Q: An arginine flanked in sequence by isoleucine and glycine marks this site on LolD, the lipoprotein-releasing system ATP-binding protein of Brucella suis biovar 1. The binder is a nanobody, numbered sequentially rather than by an antibody scheme.

The target is: MAAEIILRLERIGRAYKEADRELIILNDADFTLRRGEMVALVAPSGAGKSTLLHTAGLLERPDSGDVVLDGRSCSKLSDDERTAVRRNDVGFVYQFHHLLPEFSALENVMLPQMIRGLSRKAAAERAQQLLEYMKIGKRASHRPAELSGGEQQRVAIARAVANAPLVLLADEPTGNLDPTTSSYVFGALEALVRQSGLAALIATHNHELARRMDRRVTLKDGRVVDL

The starting nanobody is: QLQLVESGGGLVQAGGSMRLSCAASGTVEIASMGWHRQAPGKQRELVARIRFDTPRYDDSVKGRFTISRDNTKNTVYLQMNSLKVEDTAVYYCAAVTYEYSAEFVPRLDYWGQGTQVTVSS

In silico complex, binder last:
Amino acid sequence: MAAEIILRLERIGRAYKEADRELIILNDADFTLRRGEMVALVAPSGAGKSTLLHTAGLLERPDSGDVVLDGRSCSKLSDDERTAVRRNDVGFVYQFHHLLPEFSALENVMLPQMIRGLSRKAAAERAQQLLEYMKIGKRASHRPAELSGGEQQRVAIARAVANAPLVLLADEPTGNLDPTTSSYVFGALEALVRQSGLAALIATHNHELARRMDRRVTLKDGRVVDL
Amino acid sequence: QLQLVESGGGLVQAGGSMRLSCAASGTVEIASMGWHRQAPGKQRELVARIRFDTPRYDDSVKGRFTISRDNTKNTVYLQMNSLKVEDTAVYYCAAVTYEYSAEFVPRLDYWGQGTQVTVSS
């Protein structure tokens, strides 16, 4: 039996007005992502990777089409409802980690859980377990400035999955790291996605990392096409 | 460990109502609870699911079935109204948990034994 479709983009359109012309970024784009599936989005800079990820993750509204998450149409959701979906069901990992510098690694992973309503004690227990899984449990009390770039990114990954989301969306999650660190951090991300059964869409220009995933797609003329 | 105990199935006339219950026992946080059904000769299909505070329904039951959750009893309910003969199936409670450890991040799926719902014409 084929795995359940968790995320579907249906005929997504997105354009921006720039100076005296319309810049079409997504043009009737279709895409499906199944539970436990890990998909590489391989596209040149400026091709629309971030626009696709932000639309899929409910950070931007498309001009046309629909984002369907766990069988629920998101085009008609209110801003408050979109916030709840992002909080509960979507994890994001960015090239630049965006950890809160005034909080420890542990506190950074606790925060999305507490916003969801989990107690401080329960959030701390789960955050510690996630940091230990990511092999940085001993650094839990450290602030971001005290962590290496690779350690910071592993904290960001733990934070992204802290609420046990349905999908993980990542934009060049190791792109700011040297090759050795990049491979190690990606391996941890891959293991986490595989063992948790997350559905993941990962934008990368690294072809070696893309080959480790289940399939590869690209953007061509504003559409998602298989590679 | 998580155990799921279903109750509330049986025989009902078309147009009638029935309420299914599923109580979860155990100490783990439950991310999602819900119901699947399997009619004779058909594949098991999702009926309704509630993930944290958000319900989802299969199109065939929207407007007729309502899923709800009582966190104080760790129990999920399926209120089935306007029942049709084609709703006849074995209904299975399902739950999803995540239990992290230093070595593993397992998604664990749990299933009840199933309860028969029969809708007569």
């Amino acid at each position: 039996m084929a795995a359940e479709i968790i995320l579907r983009l249906e005929r997504i359109g997105r354009a921006y007005k720039e100076a005296d012309r319309e810049l079409i970024i997504l043009n009737d784009a279709d895409f499906t992502l199944r539970r436990g599936e890990m998909v590489a989005l391989v596209a040149p800079s400026g091709a629309g990777k971030s626009t696709l990820l932000h639309t899929a993750g409910l950070l931007e509204r498309p001009d046309s089409g629909d984002v369907v998450l766990d069988g629920r149409s998101c085009s008609k959701l209110s801003d408050d409802e979109r916030t709840a979906v992002r909080r509960n069901d979507v994890g994001f990992v960015y090239q630049f980690h965006h950890l809160l510098p005034e909080f420890s690694a542990l506190e950074n992973v606790m925060l999305p859980q507490m916003i969801r309503g989990l107690s401080r004690k329960a959030a701390a227990e789960r955050a510690q377990q996630l940091l230990e899984y990511m092999k940085i449990g001993k650094r839990a009390s450290h602030r971001p400035a005290e962590l290496s770039g690779g350690e910071q990114q592993r904290v960001a990954i733990a934070r992204a999955v802290a609420n046990a989301p349905l999908v993980l969306l990542a934009d060049e999650p190791t792109g700011n790291l040297d090759p050795t660190t990049s491979s190690y951090v990606f391996g941890a991300l891959e293991a986490l996605v595989r063992q948790s059964g997350l559905a993941a869409l990962i934008a990368t220009h690294n072809h070696e990392l893309a080959r480790r995933m289940d399939r590869r797609v690209t953007l061509k003329d504003g559409r998602v096409v298989d590679l | 460990q998580l155990q799921l105990v279903e109750s509330g199935g049986g025989l009902v006339q078309a147009g009638g109502s029935m309420r299914l219950s599923c109580a979860a026992s155990g100490t783990v946080e439950i991310a999602s609870m819900g119901w699947h059904r399997q009619a004779p000769g058909k594949q098991r299909e999702l009926v309704a699911r509630i993930r944290f505070d958000t319900p989802r329904y299969d199109d065939s039951v929207k407007g007729r079935f309502t899923i709800s959750r009582d966190n104080t009893k760790n129990t999920v309910y399926l209120q089935m109204n306007s029942l049709k003969v084609e709703d006849t199936a074995v209904y299975y409670c399902a739950a999803v948990t995540y239990e992290y450890s230093a070595e593993f991040v397992p998604r664990l799926d749990y299933w009840g034994q199933g309860t028969q719902v029969t809708v007569s014409s």

How do they meet?

A: Every structure and binding outcome here is computed, not measured. That arginine, target Arg116, forms a salt bridge with binder Glu29 in CDR1. In CDR2, binder Arg49 and Arg56 pair with target Glu4 and Asp70, and binder Arg51 with target Asp89. CDR3 lays Tyr100 and Val105 against target helices.

Q: Does the variant with Phe52→Tyr and Phe104→Gly hold the target more tightly?

A: Seemingly yes; predicted binding improves, making it the incumbent, the design that further mutations build on. Binder Tyr52 keeps the ring against target Asn88 and Arg116 and adds a hydrogen bond to the Asn163 backbone. Position 104 in CDR3 only grazes the target either way. The new hydroxyl is a plausible cause, though neither mutation is tested alone.

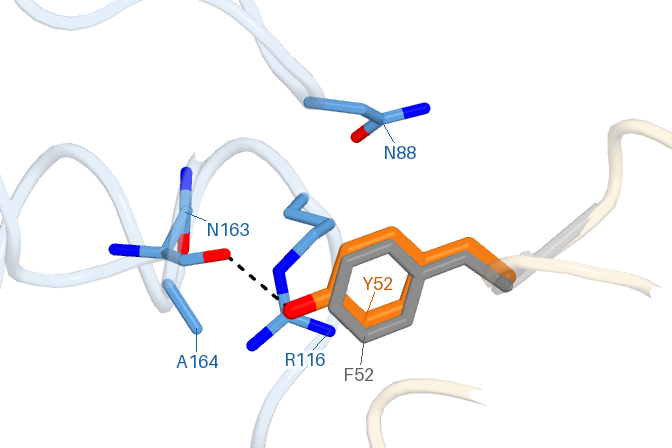
Phe52→Tyr beside target Asn88, Arg116 and Asn163, with the old side chain gray, the new one orange and target residues blue. Dashes in these pictures mark polar contacts in a single prediction; a bond that most other predictions lack is treated as absent in the text.

Q: Compared with the incumbent, does Tyr100→Asn with Ser101→Arg improve binding?

A: No, predicted binding declines sharply. Binder Tyr100 rests on target Arg126, Gln129 and Leu130, while binder Ser101 hardly reaches target Tyr133. The variant cannot be placed reliably, so its contacts are unknown. Asparagine may be too small to cover that helix, or the added arginine may fit poorly.

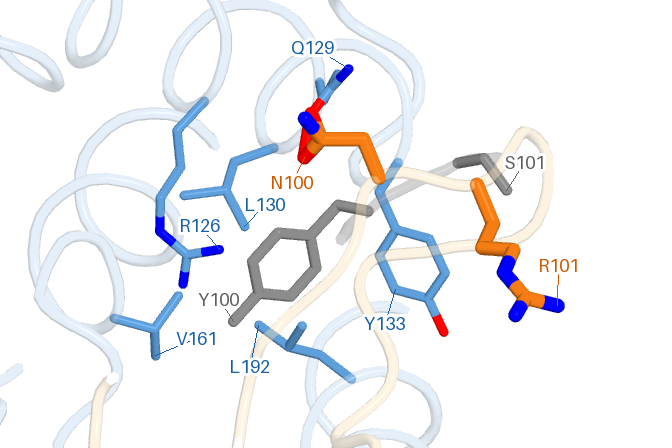
Tyr100→Asn and Ser101→Arg near target Arg126, Gln129, Leu130 and Tyr133.

Q: Quick check on Tyr52→His, Arg56→Glu, Glu99→Asp and Ser101→Asn: gain, loss, or wash?

A: A large predicted loss, with no dependable bound arrangement. Binder positions 99 and 101 make little contact, so suspicion falls on CDR2. Histidine may not reproduce the hydrogen bond of Tyr52, and glutamate at 56 would bring negative charge toward target Asp70.

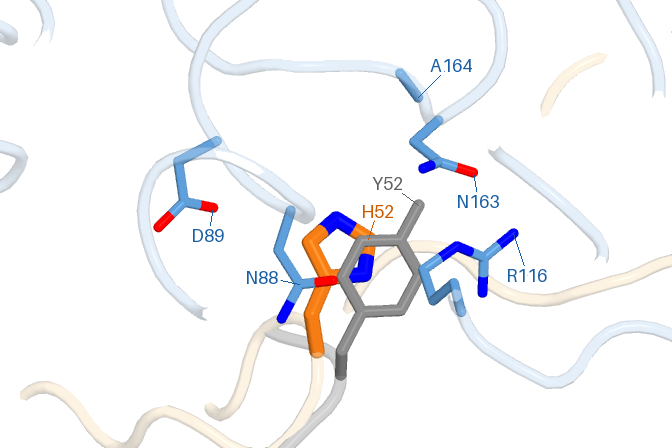
Tyr52→His, laid onto the earlier design's pose, near target Asn88, Arg116 and Asn163.

Q: Does combining Glu29→Tyr, Arg51→Gln, Arg56→Lys and Gly104→Gln reduce binding?

A: Yes, predicted binding drops steeply, and no trustworthy pose emerges. Two binder charges that make salt bridges disappear: Glu29, paired with target Arg116, and Arg51, paired with target Asp89. Arg51 also hydrogen-bonds to the target backbone at Asn88 and Ala164. These losses probably matter, but their shares cannot be separated.

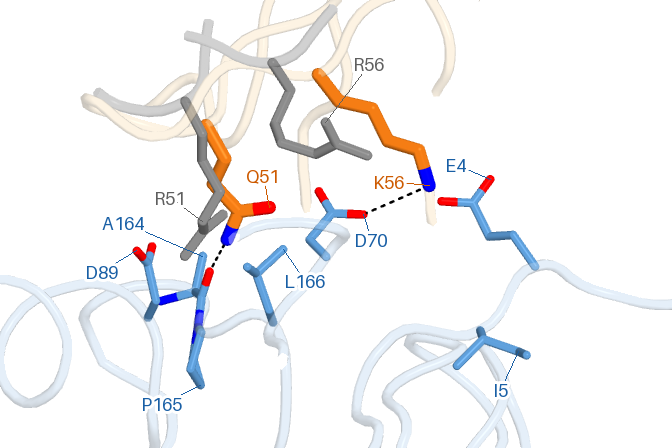
Arg51→Gln and Arg56→Lys near target Glu4, Asp70, Asp89 and Ala164.

Q: How would Arg56→Asp with Tyr100→Phe change the interaction?

A: It would be expected to weaken it. Binder Arg56 hydrogen-bonds to the backbone of target Asp70, whereas aspartate merely brushes target Arg72, and binder Arg49 loses its bridge to target Glu4. Binder Phe100 retains the helix packing, and CDR2 gains other polar contacts. An acid beside an acidic patch is a likely problem, though the missing hydroxyl could contribute.

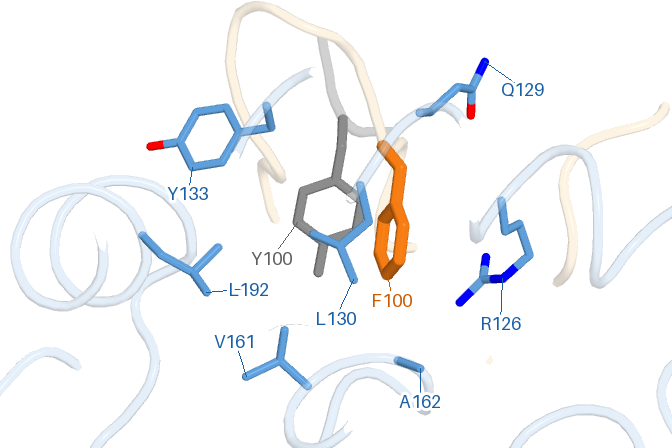
Tyr100→Phe near target Arg126, Gln129, Leu130 and Ala162.

Q: Is the grip tighter with Arg49→Asn, Arg51→Tyr, Tyr98→Asp and Tyr100→Met?

A: Seemingly not; the modelled grip loosens greatly, leaving the placement uncertain. The binder gives up two arginines facing target Glu4, Asp70 and Asp89, plus two CDR3 rings, including Tyr98 against target Ala164 and Ser196. Charge pairing and packing presumably both suffer.

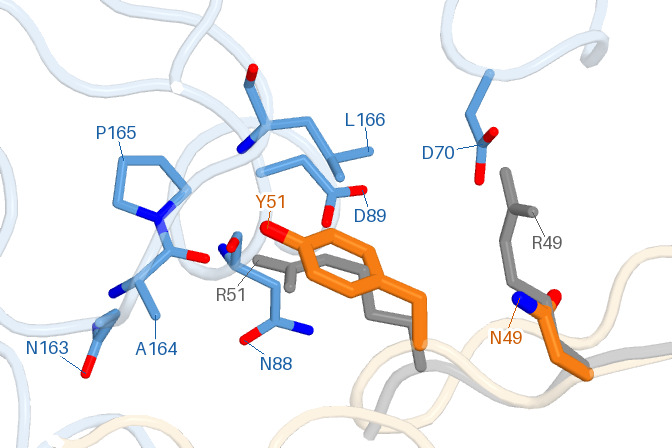
Arg51→Tyr and Arg49→Asn, laid onto the earlier design's pose, near target Asp70, Asn88 and Asp89.

Q: Against the incumbent, is binding improved by Arg49→Phe and Tyr100→Leu?

A: No, computed binding falls a long way, and the new contacts cannot be read with confidence. Phenylalanine cannot replace the salt bridges to target Glu4 and Asp70, and leucine lacks the flat face that tyrosine presents to the target helix. Either could explain the fall.

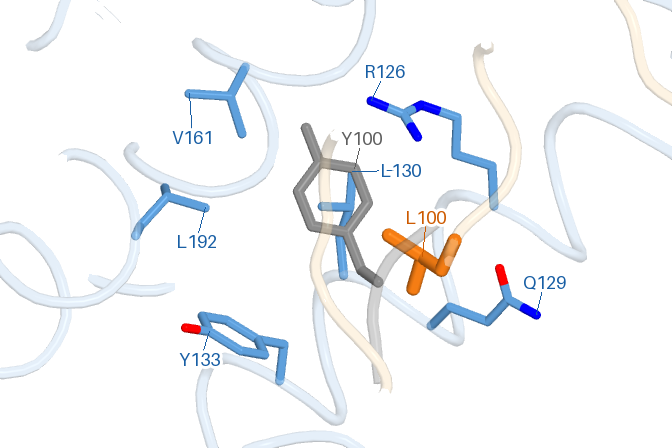
Tyr100→Leu near target Arg126, Gln129 and Leu130.

Q: Glu29→Asp with Arg56→Gly: gain, loss, or wash?

A: A large predicted gain, and this becomes the incumbent. Binder Asp29 bridges target Arg126 as well as Arg116 and lies against Leu118. Binder Gly56 gives up the contact with target Asp70, but binder Thr54 now meets target Arg72, and the CDR3 backbone gains hydrogen bonds to target Gln129 and Gln195. One acid engaging two arginines may help, as may these adjustments elsewhere.

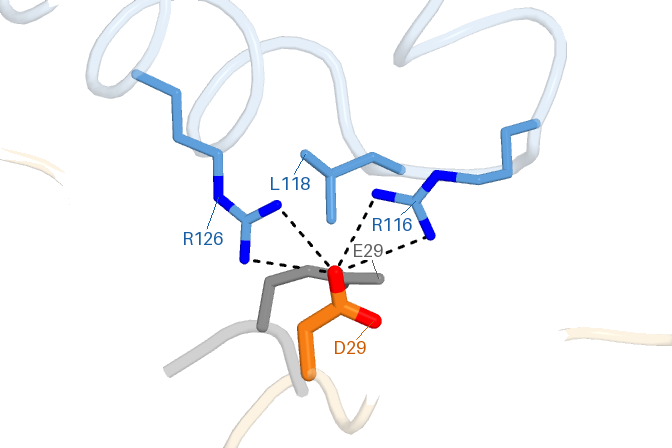
Glu29→Asp near target Arg116, Leu118 and Arg126.

Q: Do Asp29→Glu, Arg49→Lys, Gly56→Arg and Pro106→Ile together reduce binding?

A: No, they increase predicted binding, giving a new incumbent. The binder's restored Glu29 now reaches both target arginines, and its restored Arg56 bridges target Glu4 and Asp70. Binder Lys49 keeps the Asp70 bridge and loses the Glu4 one, but avoids arginine's close approach to positively charged target Arg35. Binder Ile106 settles against target Gln195, which proline only skims.

Since two mutations are reversions, only Arg49→Lys and Pro106→Ile separate this design from the first variant. That pair earns the advance over it, perhaps through less repulsion and better packing.

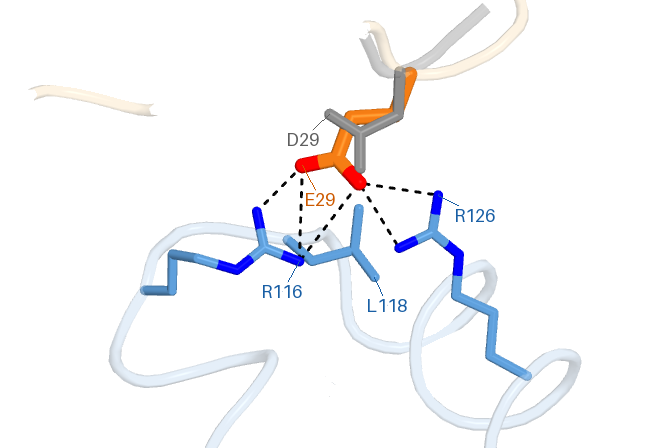
Asp29→Glu near target Arg116, Leu118 and Arg126.

Q: What would Lys49→His with Tyr98→Glu do to the interaction?

A: It would weaken it greatly, by prediction. Binder His49 offers target Asp70 a hydrogen bond in place of a salt bridge, and binder Glu98 scarcely meets target Ala164, where the ring sits in the incumbent. Binder Glu29 also loses target Arg126. Extra packing by binder Tyr100 apparently cannot compensate.

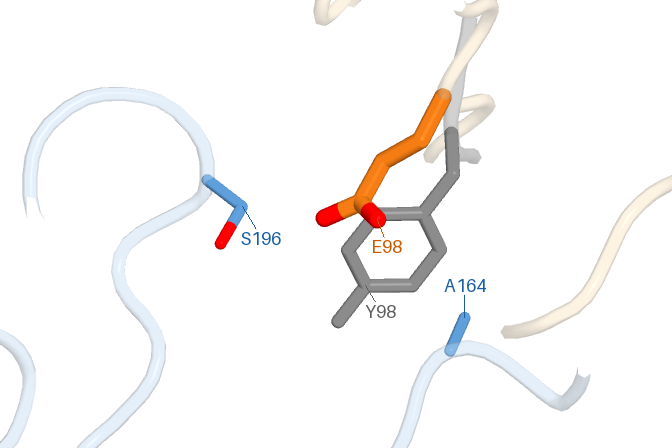
Tyr98→Glu near target Ala164 and Ser196.

Q: Does the variant with Tyr100→Glu and Ile106→Tyr hold on more tightly?

A: Seemingly not; its predicted grip loosens. Binder Glu100 gains a salt bridge to target Arg126 but lacks tyrosine's hydrogen bonds to the target backbone at Ala162 and Ala164. Binder Tyr106 still leans on target Gln195, although binder Glu103 loses its backbone hydrogen bond there. The new charge pair may be worth less than those bonds.

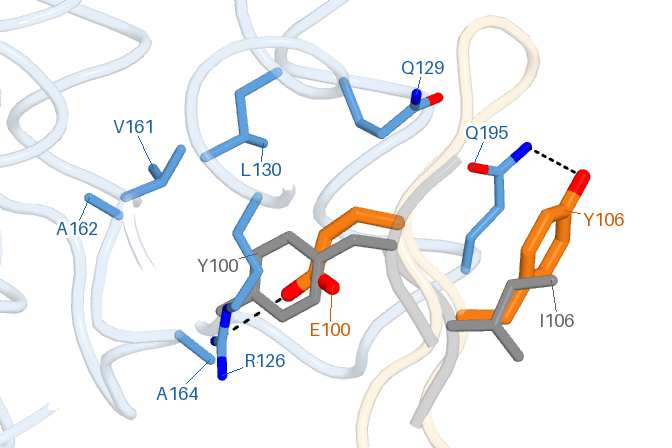
Tyr100→Glu and Ile106→Tyr near target Arg126, Ala162, Ala164 and Gln195.

Q: Does Glu29→Trp with Lys49→Tyr improve on the incumbent?

A: No, predicted binding declines heavily, and the nanobody shifts position. Binder Trp29 lies on target Arg116 and Leu118 without either salt bridge, and binder Tyr49 only hydrogen-bonds to target Asp70. Binder Arg56 also loses target Glu4. Aromatic bulk seems a poor substitute for complementary charge here.

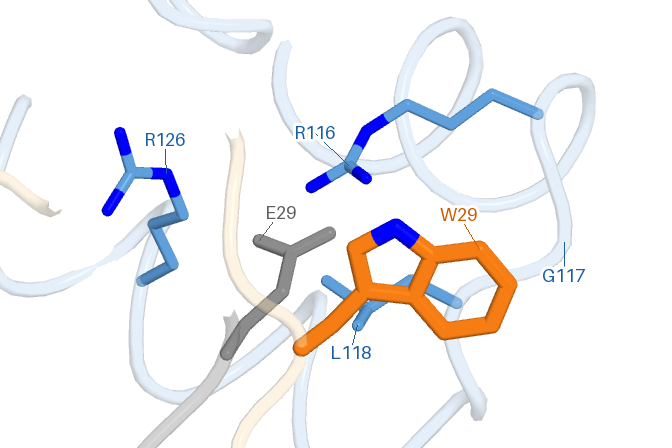
Glu29→Trp near target Arg116, Leu118 and Arg126.

Q: Gain, loss, or wash for Arg51→Lys, Ser101→Ile, Ile106→Tyr and Arg107→Gly?

A: A large computed loss, without a reliable pose. Lysine keeps the charge at binder position 51 but may not span target Asp89 and two backbone sites as arginine's branched tip does. Glycine removes the side chain that binder Arg107 rests on target Arg35 and Ser196. No single mutation can be blamed.

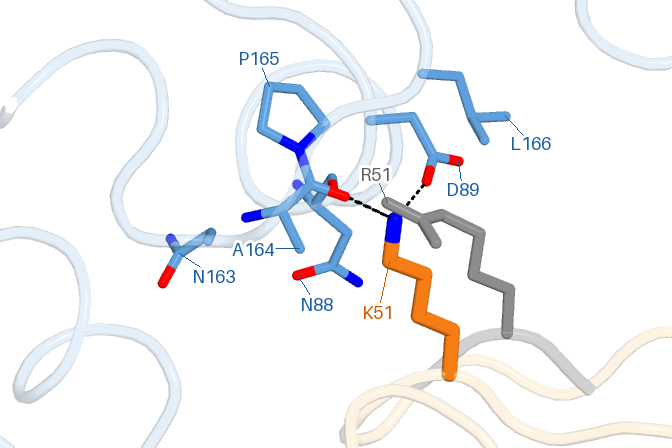
Arg51→Lys near target Asn88, Asp89, Ala164 and Leu166.

Q: Does Arg56→Leu with Ile106→Arg reduce binding?

A: No, predicted binding holds about level, and the incumbent stays. Binder Leu56 trades the bridges to target Glu4 and Asp70 for contact with Arg72, while still touching Gly71. Binder Arg106 only brushes target Gln195 and Ser196. The contacts do not explain why these losses cost so little.

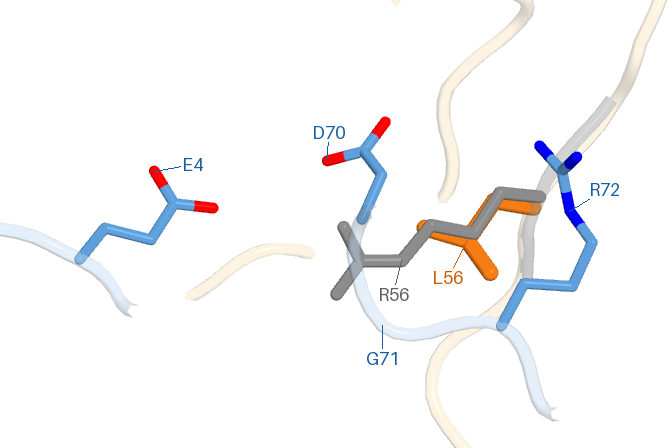
Arg56→Leu near target Glu4, Asp70, Gly71 and Arg72.

Q: Which design is best overall?

A: The incumbent, carrying Arg49→Lys, Phe52→Tyr, Phe104→Gly and Pro106→Ile. It is predicted to bind far better than the start, with a confidently modelled interface.

Its sequence is: QLQLVESGGGLVQAGGSMRLSCAASGTVEIASMGWHRQAPGKQRELVAKIRYDTPRYDDSVKGRFTISRDNTKNTVYLQMNSLKVEDTAVYYCAAVTYEYSAEGVIRLDYWGQGTQVTVSS

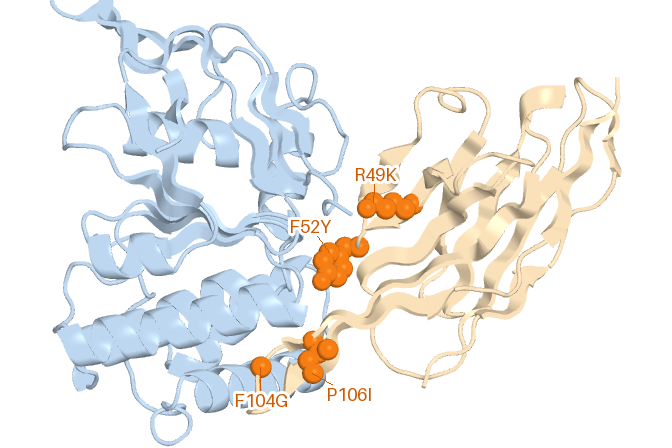
The final complex, with the target pale blue, the binder pale orange and side chains that differ from the start as orange spheres.

Q: What does this target want from a binder?

A: The predictions favor matched charges: an acid at binder position 29 for target Arg116 and Arg126, lysine or arginine at 49 for target Asp70, and arginine at 51 for target Asp89 and the nearby backbone. They favor binder tyrosines at 52, 98 and 100 for packing, with 52 and 100 also hydrogen-bonding to the target backbone. Binder Val105, Ile106 and Arg107 supply packing and backbone bonds around target Gln195 and Ser196.

Binder position 56 is more forgiving, with arginine, glycine and leucine all appearing in well-ranked designs, though both variants with an acid there fare worse. The predictions also argue against removing the charges at 29, 49 or 51, or replacing Tyr98 or Tyr100. Because the mutations come in groups, each of these preferences is an inference.